Nanobody variants against a Devosia TfoX N-terminal domain protein

The target was a TfoX N-terminal domain-containing protein from an unclassified Devosia, and the sequence used may be just one domain of it. The binder was a nanobody (VHH). Residues are numbered sequentially along each chain rather than by an antibody scheme. All structures and outcomes here are model predictions, and none has been checked by experiment.

Target: MTSMIEGTDRLRDILGDDPNIAEKKMFGGVAFMLNGNMLCGYTNKGKLMVRVGKELEAEARKLPGAQDMDFTGKKMGGMLFVDEAALEDDAALNQWIALATKFVGALPPK

Starting nanobody: QVQLVESGGGLVQAGDSLRLSCAASGRTSSLLAVAWFRQAPGKEREFVAAIYIRSGNTYYADSVRGRFTISKDNAKNTVNLRMNSLKSEDTAIYYCAAVLESEDLLFVFEDDFQYWGQGTQVTVSS

Computed backbone of the complex, before any changes:
Amino acid sequence: MTSMIEGTDRLRDILGDDPNIAEKKMFGGVAFMLNGNMLCGYTNKGKLMVRVGKELEAEARKLPGAQDMDFTGKKMGGMLFVDEAALEDDAALNQWIALATKFVGALPPK
Amino acid sequence: QVQLVESGGGLVQAGDSLRLSCAASGRTSSLLAVAWFRQAPGKEREFVAAIYIRSGNTYYADSVRGRFTISKDNAKNTVNLRMNSLKSEDTAIYYCAAVLESEDLLFVFEDDFQYWGQGTQVTVSS
């Protein structure tokens, strides 16, 4: 079972000290921003959030653990929760982050 | 557009309770989140509590967790802050703030709030 603190530490390890990545506290969790665009994060309930974009959402949903995001009470296209059970090893987490980076890395910097 | 009016501030003793209310008017069907912030003299404005309107999910600053409760009343279009076990450190002007739904707004951060009330003074004497 992953806490927000543990999940955030895992993301820091994967994302490293990249100067284009910044952490930002949001209401309900912590987000990692790539060039000012939200990339991923963990909620206060220990759920991984990933931004894959609308174009990659169908591909992303083929990965184990993809769940709808209704964090605000409104469905958010291009955003997914990932079930903790699907993130047992770092290879699974890296796969999700790589997909999110593919989309977010192509966005204009903010 | 949205207008926000705070009420319920006043002078109370340490250990007392107080209830602030934020009345929203205008385009209230588009509200994404409402939050309370506060600013003490000589300090920067700080986050206190927030609620996502659709989900009802609530969030609190560590300094008020367990003492303050944010809630919404859909019938009255109000968001309330019940403040229990007040301390002198809670003395501040309390501001209600709101952010509207938009297709570009994925999550709410403290710097996303667009609409602000005029504030209501809370003074806690020891």

The site on the target combined a methionine-rich strand surface (M26, M33, M38, M49, M79) with loops carrying F27, N44 and K45, and F71 through G77. In the starting complex, the nanobody's framework, CDR2 and CDR3 surrounded target F27, while CDR3 also covered the methionines and formed salt bridges to target K24 and K74. Each variant was made from the best design so far, called the template, and compared with it.

L106I/F109W, both in CDR3, was predicted to bind more weakly than the starting design and was dropped. Binder L106 had rested against target R51 and M76, and F109 against K24, K25, M26, A31 and M33. The variant could not be placed reliably on the target. A larger ring or a branch next to the backbone may have disturbed the loop's fit, but the two effects could not be separated.

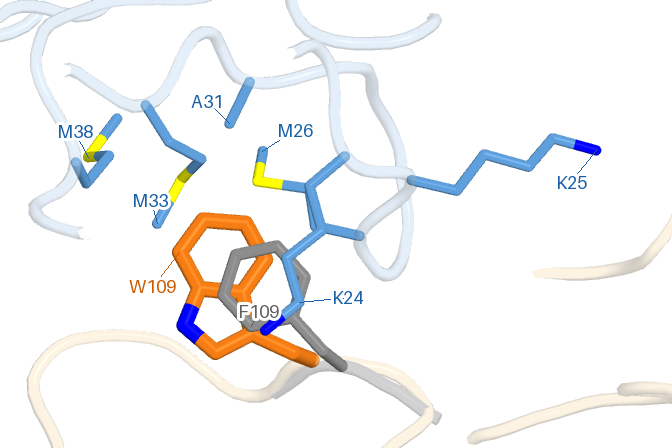
F109W near target K24, K25, M26, A31, M33 and M38, with the old side chain gray, the new one orange and target residues blue. Only one of the repeated predictions is pictured each time, with dashes for its possible hydrogen bonds; only those that persist from model to model count as bonds in the text.

R54Q/L105T ranked level with the template and was not kept. In CDR2, R54 had touched target G73, and glutamine reached both G73 and K74. Position 105 in CDR3 had no consistent contact as leucine or threonine. Neither original side chain seemed essential.

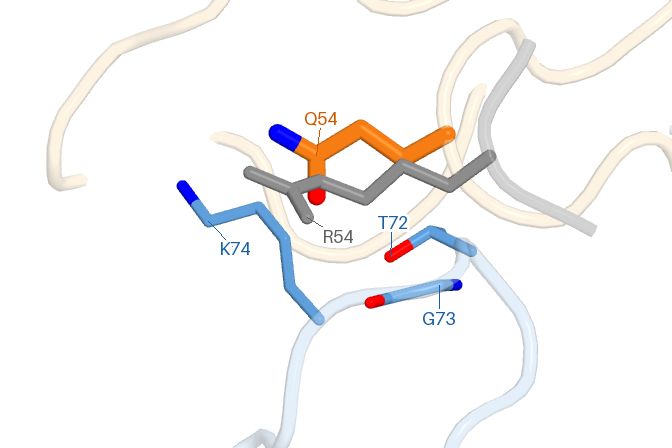
R54Q beside target T72, G73 and K74.

L32Y/Y52Q was expected to be a weaker binder, so the template stayed. L32 in CDR1 had touched target T72. Y52 in CDR2 had lain against target F27, F71 and T72 and hydrogen-bonded to the F27 backbone. No dependable binding mode emerged for the variant. Glutamine cannot supply a broad aromatic face, which may have mattered, though the bulkier residue at 32 could also have interfered.

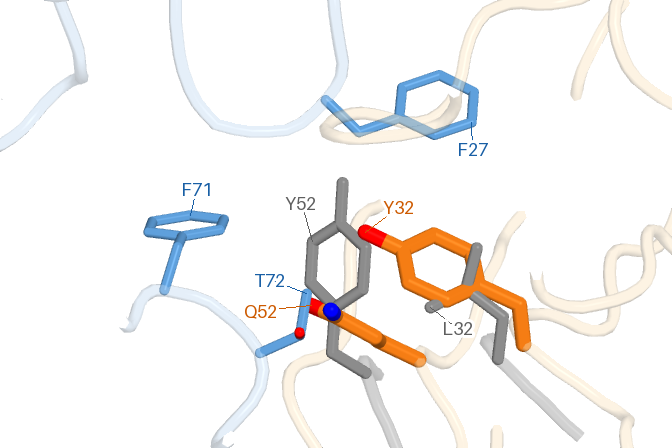
Y52Q and L32Y with target F27, F71 and T72.

F113L, in CDR3, left predicted binding essentially unchanged and was not adopted. Leucine touched target F27 just as phenylalanine had, although binder Y59 lost its own contact with that ring. A smaller aliphatic side chain appeared sufficient at 113.

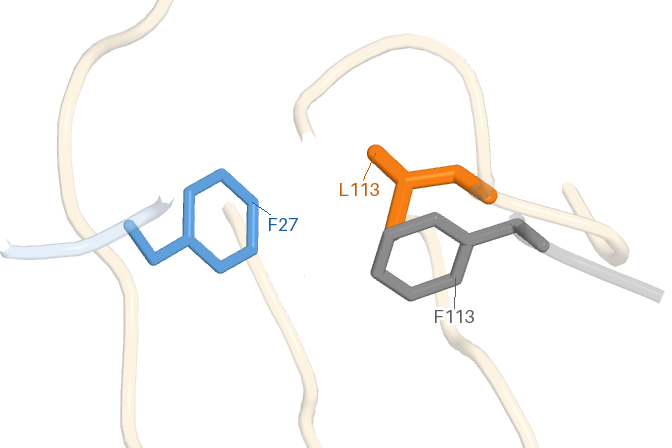
F113L next to target F27.

Y52W/D111S ranked worse and was discarded. Tryptophan lacks the hydroxyl of Y52 and needs more room among target F27, F71 and T72. In CDR3, serine removed the charge that had paired D111 with target K24. Either change could have been costly, and the modelled complex was too uncertain to show new contacts.

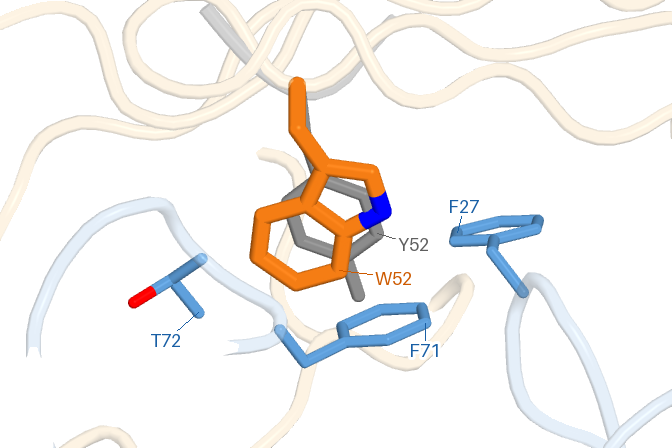
Y52W among target F27, F71 and T72.

Y59W/L105D was predicted to bind more tightly and became the template. In CDR2, Y59 had touched target F27 and G28, whereas tryptophan spanned F27, T43, K45 and F71. Position 105 still had no consistent partner. The pose shifted: binder T58 and Y60 made backbone hydrogen bonds to target K45 and N44, and N57 settled against F71. In exchange, Y52 and V108 lost their hydrogen bonds to target F27, and L106 left M76. The larger indole plausibly helped by reaching more of the target, though it was not tested apart from L105D.

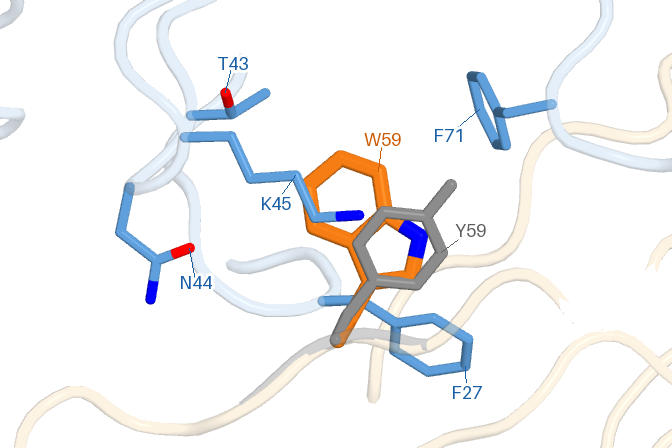
Y59W with target F27, T43, N44, K45 and F71, the old binder laid onto the new pose.

Y52D/F109V was expected to reduce affinity sharply and went no further. Binder Y52 had covered target F27, F71 and T72, and F109 had covered K24, M26, A31 and M33. The variant had no well-defined position on the target. It put a charge beside aromatic rings and a short side chain over a broad nonpolar patch, probably weakening hydrophobic contact in both places.

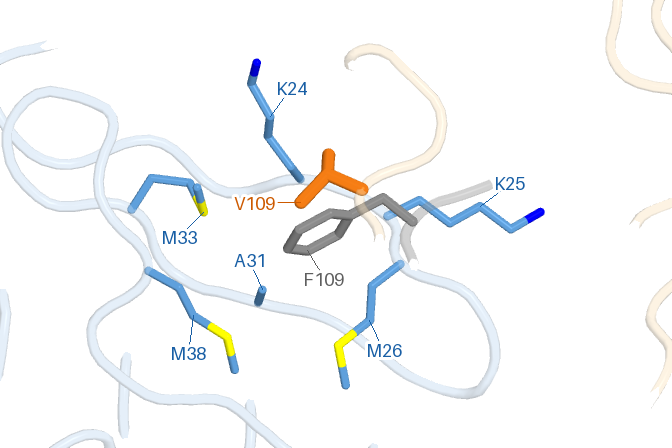
F109V near target K24, K25, M26, A31, M33 and M38.

F107Y/V108P, both in CDR3, made no real difference to the ranking and was set aside. F107 had sat against target M26, M38, M49 and F71, but tyrosine only grazed M76. Proline at 108 kept valine's contact with target F27. The contacts do not explain why losing so much packing cost so little.

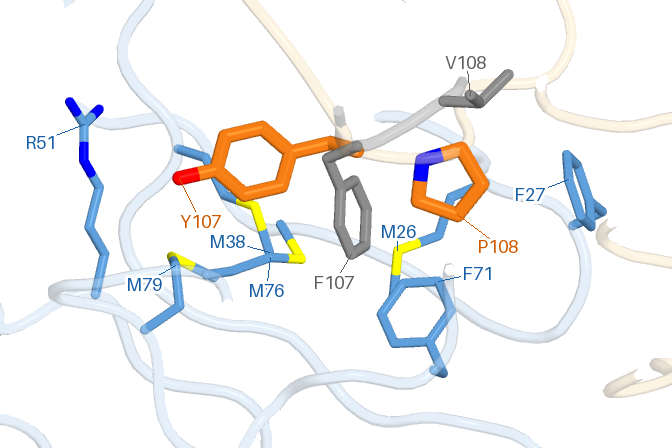
F107Y and V108P with target M26, F27, M38, R51, F71, M76 and M79.

F107P was predicted to boost binding and was carried forward. Proline retained target M26, M38 and F71, gave up M49, and added M76 and M79. Binder D105 now formed a salt bridge with target K74 and touched M76, W59 reached G28, and R54 no longer sat close to the like charge of K74. Proline is compact and nonpolar and restricts the backbone, so it may have held CDR3 in a shape that suited both the methionines and the lysine.

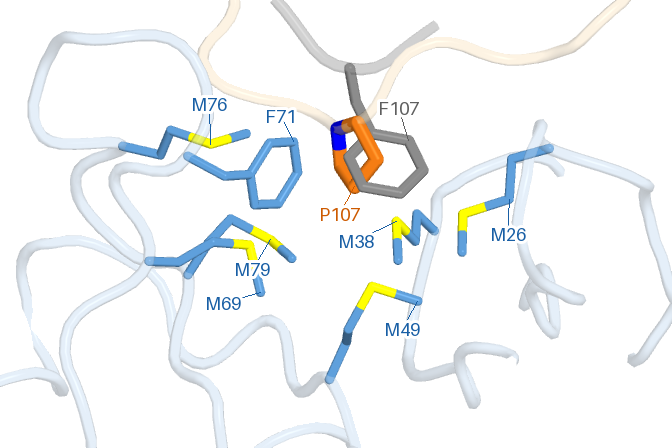
F107P among target M26, M38, M49, M69, F71, M76 and M79.

R54Y/T58Y, both in CDR2, was expected to give a weaker binder and was rejected. Tyrosine at 54 touched target K74 instead of G73. At 58, the backbone hydrogen bond to target K45 disappeared with nothing in its place. Binder Y52, N57 and W59 lost contact with target F27, F71 and T43, respectively. New polar contacts from binder S55, E101 and V108 apparently did not make up for this loosening of CDR2.

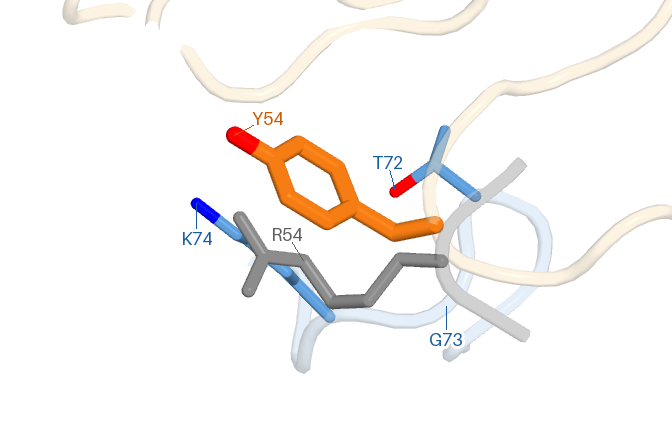
R54Y beside target T72, G73 and K74.

With L32K/L106N, predicted affinity stayed about the same, and the template was retained. Lysine at 32 touched target T72 as leucine had. Asparagine at 106 gave up target R51 and only brushed M76 and M79. Among other small shifts, binder A35 met target F27 and R65 hydrogen-bonded to the N44 backbone, while P107 left M26 and F109 left M38. Both positions seemed to tolerate polar side chains, at least together.

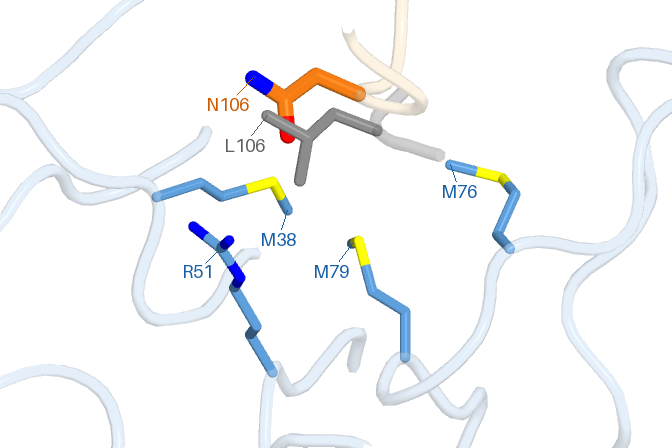
L106N near target M38, R51, M76 and M79.

R54L ranked alongside the template and did not replace it. Leucine touched target G73 just as arginine had. Glycine offers no side chain to pair with, which may be why the charge at binder position 54 counted for little.

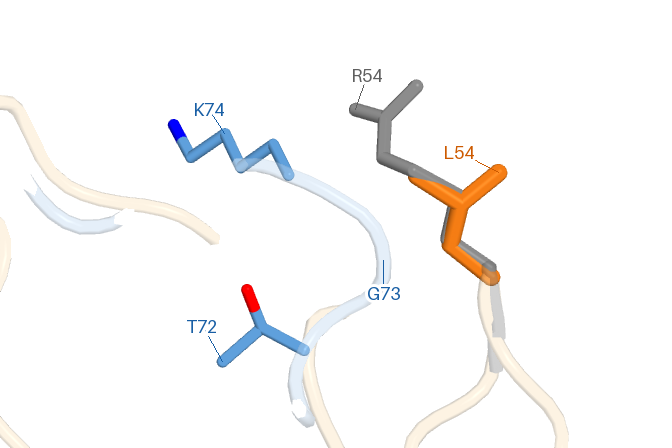
R54L beside target T72, G73 and K74.

L106W was predicted to diminish binding and was not kept. Tryptophan added target M38 and M79 to leucine's contact with R51, but its neighbours suffered: binder D105 lost target M76, P107 lost M26, and F109 lost M38. Binder R54 also moved close to the positive charge of target K74. The indole probably gained its contacts by displacing the rest of CDR3.

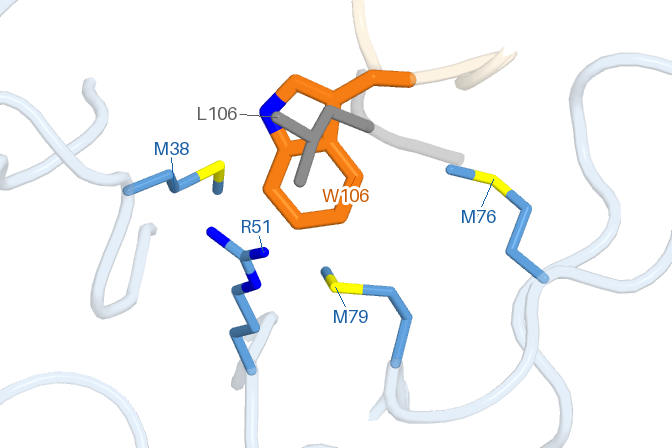
L106W near target M38, R51, M76 and M79.

W59F/P107Q ranked below the template and was dropped. Phenylalanine at 59 kept target F27, G28 and F71 but did not reach T43 or K45. Glutamine at 107 left the methionines and F71, making only slight contact with target T72 and K74. The hydrogen bonds from binder T58 and D62 to target K45 and N44 went too, as did the D105 salt bridge, although S102 and V108 gained backbone hydrogen bonds. Both the smaller ring and the polar amide may have contributed.

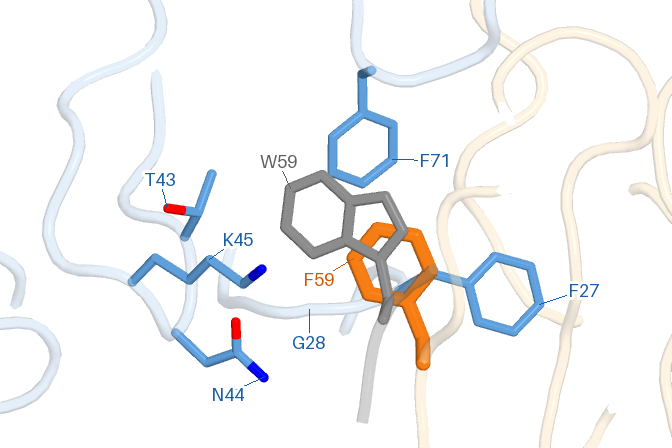
W59F with target F27, G28, T43, N44, K45 and F71.

R54K had no appreciable effect on predicted binding, so arginine stayed. Lysine kept the positive charge but traded target G73 for a glancing contact with T72. This again suggested that the G73 contact contributed little.

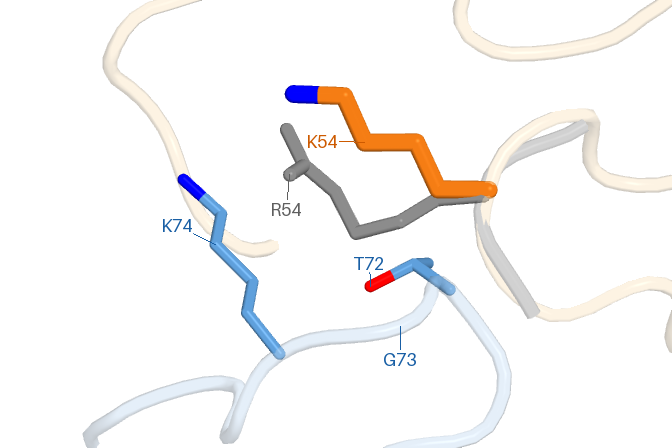
R54K beside target T72, G73 and K74.

R54S/D105L was predicted to bind more weakly and was discarded. Serine at 54 only skimmed target T72 and G73. Leucine at 105 gave up the salt bridge to target K74 and made just marginal contact with M76 and M79, while binder E101 paired with K74 instead. Since position 54 had tolerated several other residues, losing the aspartate was the likelier cause, though neither mutation was tested alone on this template.

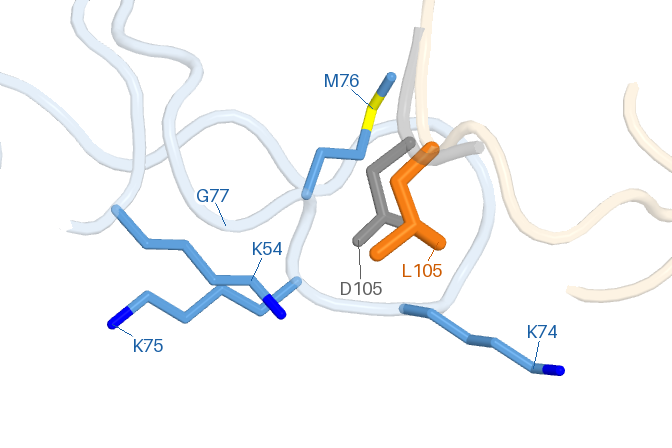
D105L near target K54, K74, K75, M76 and G77.

N57T/F113L was expected to enhance affinity greatly and became the template. In CDR2, threonine kept asparagine's hydrogen bond to the backbone of target F71 and its packing against that residue. Leucine at 113 still touched target F27. Binder A35 gained target F27 and L106 gained M38, while P107 lost M79 and F109 lost M26. These modest shifts do not account for so large a gain. F113L alone had been neutral in the starting design, which hints at the less flexible, branched threonine, but the mutations may have worked together.

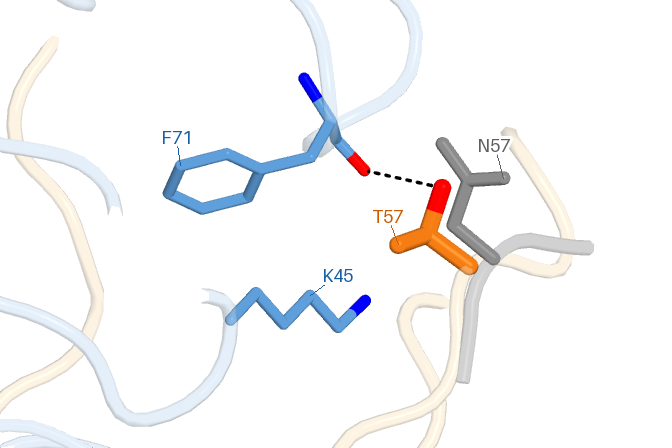
N57T with target K45 and F71.

F109L ranked about the same as the template and was not taken up. Leucine held on to target K24, M33 and M38 and lost A31, with small rearrangements of binder L106 and P107 across the methionines. This patch appeared to accept a sizeable nonpolar side chain without needing an aromatic one.

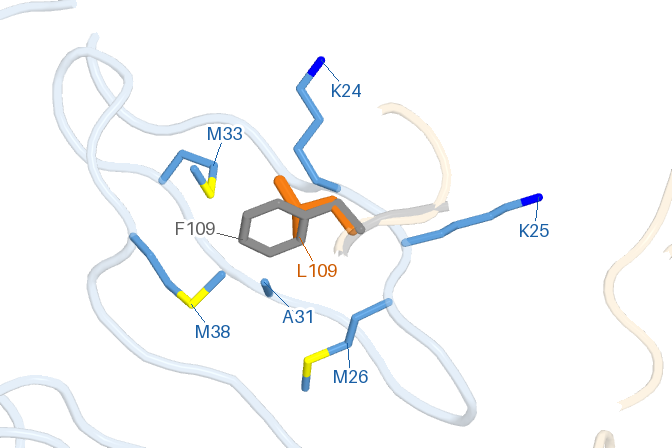
F109L near target K24, K25, M26, A31, M33 and M38.

A50F/S55I, both in CDR2, was predicted to bind far more weakly and was rejected. Phenylalanine at 50 still touched target F27, but binder A33 and Y52 lost that contact, suggesting that the new ring crowded the pocket. Isoleucine at 55 lay against target F71, T72 and G73 but had no hydroxyl to replace serine's hydrogen bond to the F71 backbone. Binder D62 also lost its bond to target N44. Extra CDR3 contacts with target M26 and F27 did not appear to compensate.

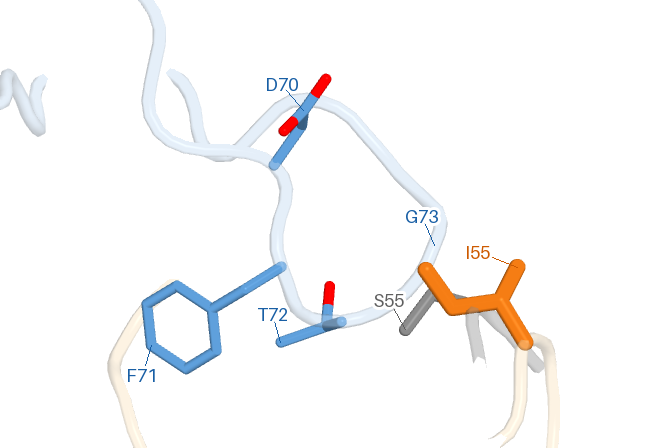
S55I beside target D70, F71, T72 and G73.

The best design overall carried N57T/Y59W/L105D/F107P/F113L. It ranked far better than the starting nanobody, and its interface was predicted with confidence.

Final nanobody: QVQLVESGGGLVQAGDSLRLSCAASGRTSSLLAVAWFRQAPGKEREFVAAIYIRSGTTWYADSVRGRFTISKDNAKNTVNLRMNSLKSEDTAIYYCAAVLESEDDLPVFEDDLQYWGQGTQVTVSS

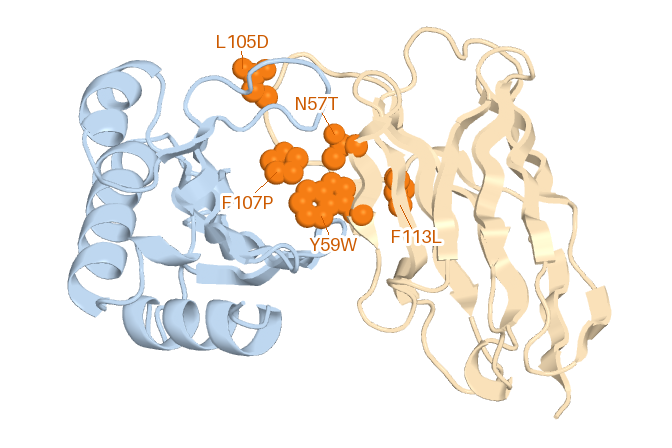
The whole final complex, with the target pale blue, the binder pale orange and the side chains that differ from the start as orange spheres.

The predictions favored a roomy nonpolar pocket around target F27, lined by binder A33, A35, F47, A50, Y52, W59, V108 and L113. Within it they favored a small residue at 50, tyrosine at 52, and tryptophan at 59 to reach target T43 and K45. Every variant that replaced Y52 ranked worse, though each carried a second mutation. The preferred CDR2 had small hydroxyl side chains at 55 and 57 for the backbone of target F71, and kept T58 beside target K45, with framework Y60, D62 and R65 hydrogen-bonding to N44.

Over the target's methionines, the predictions favored proline at binder position 107, phenylalanine or leucine at 109, and a side chain of moderate size at 106. The best design also had aspartates at 105, which paired with target K74 in some models, and at 111, which paired with K24. Position 54 accepted several residues without gain. The predictions argued against tryptophan at 106 and, less certainly because the mutations came in pairs, against added bulk at 50, 55 or 58, glutamine at 107, and valine or tryptophan at 109.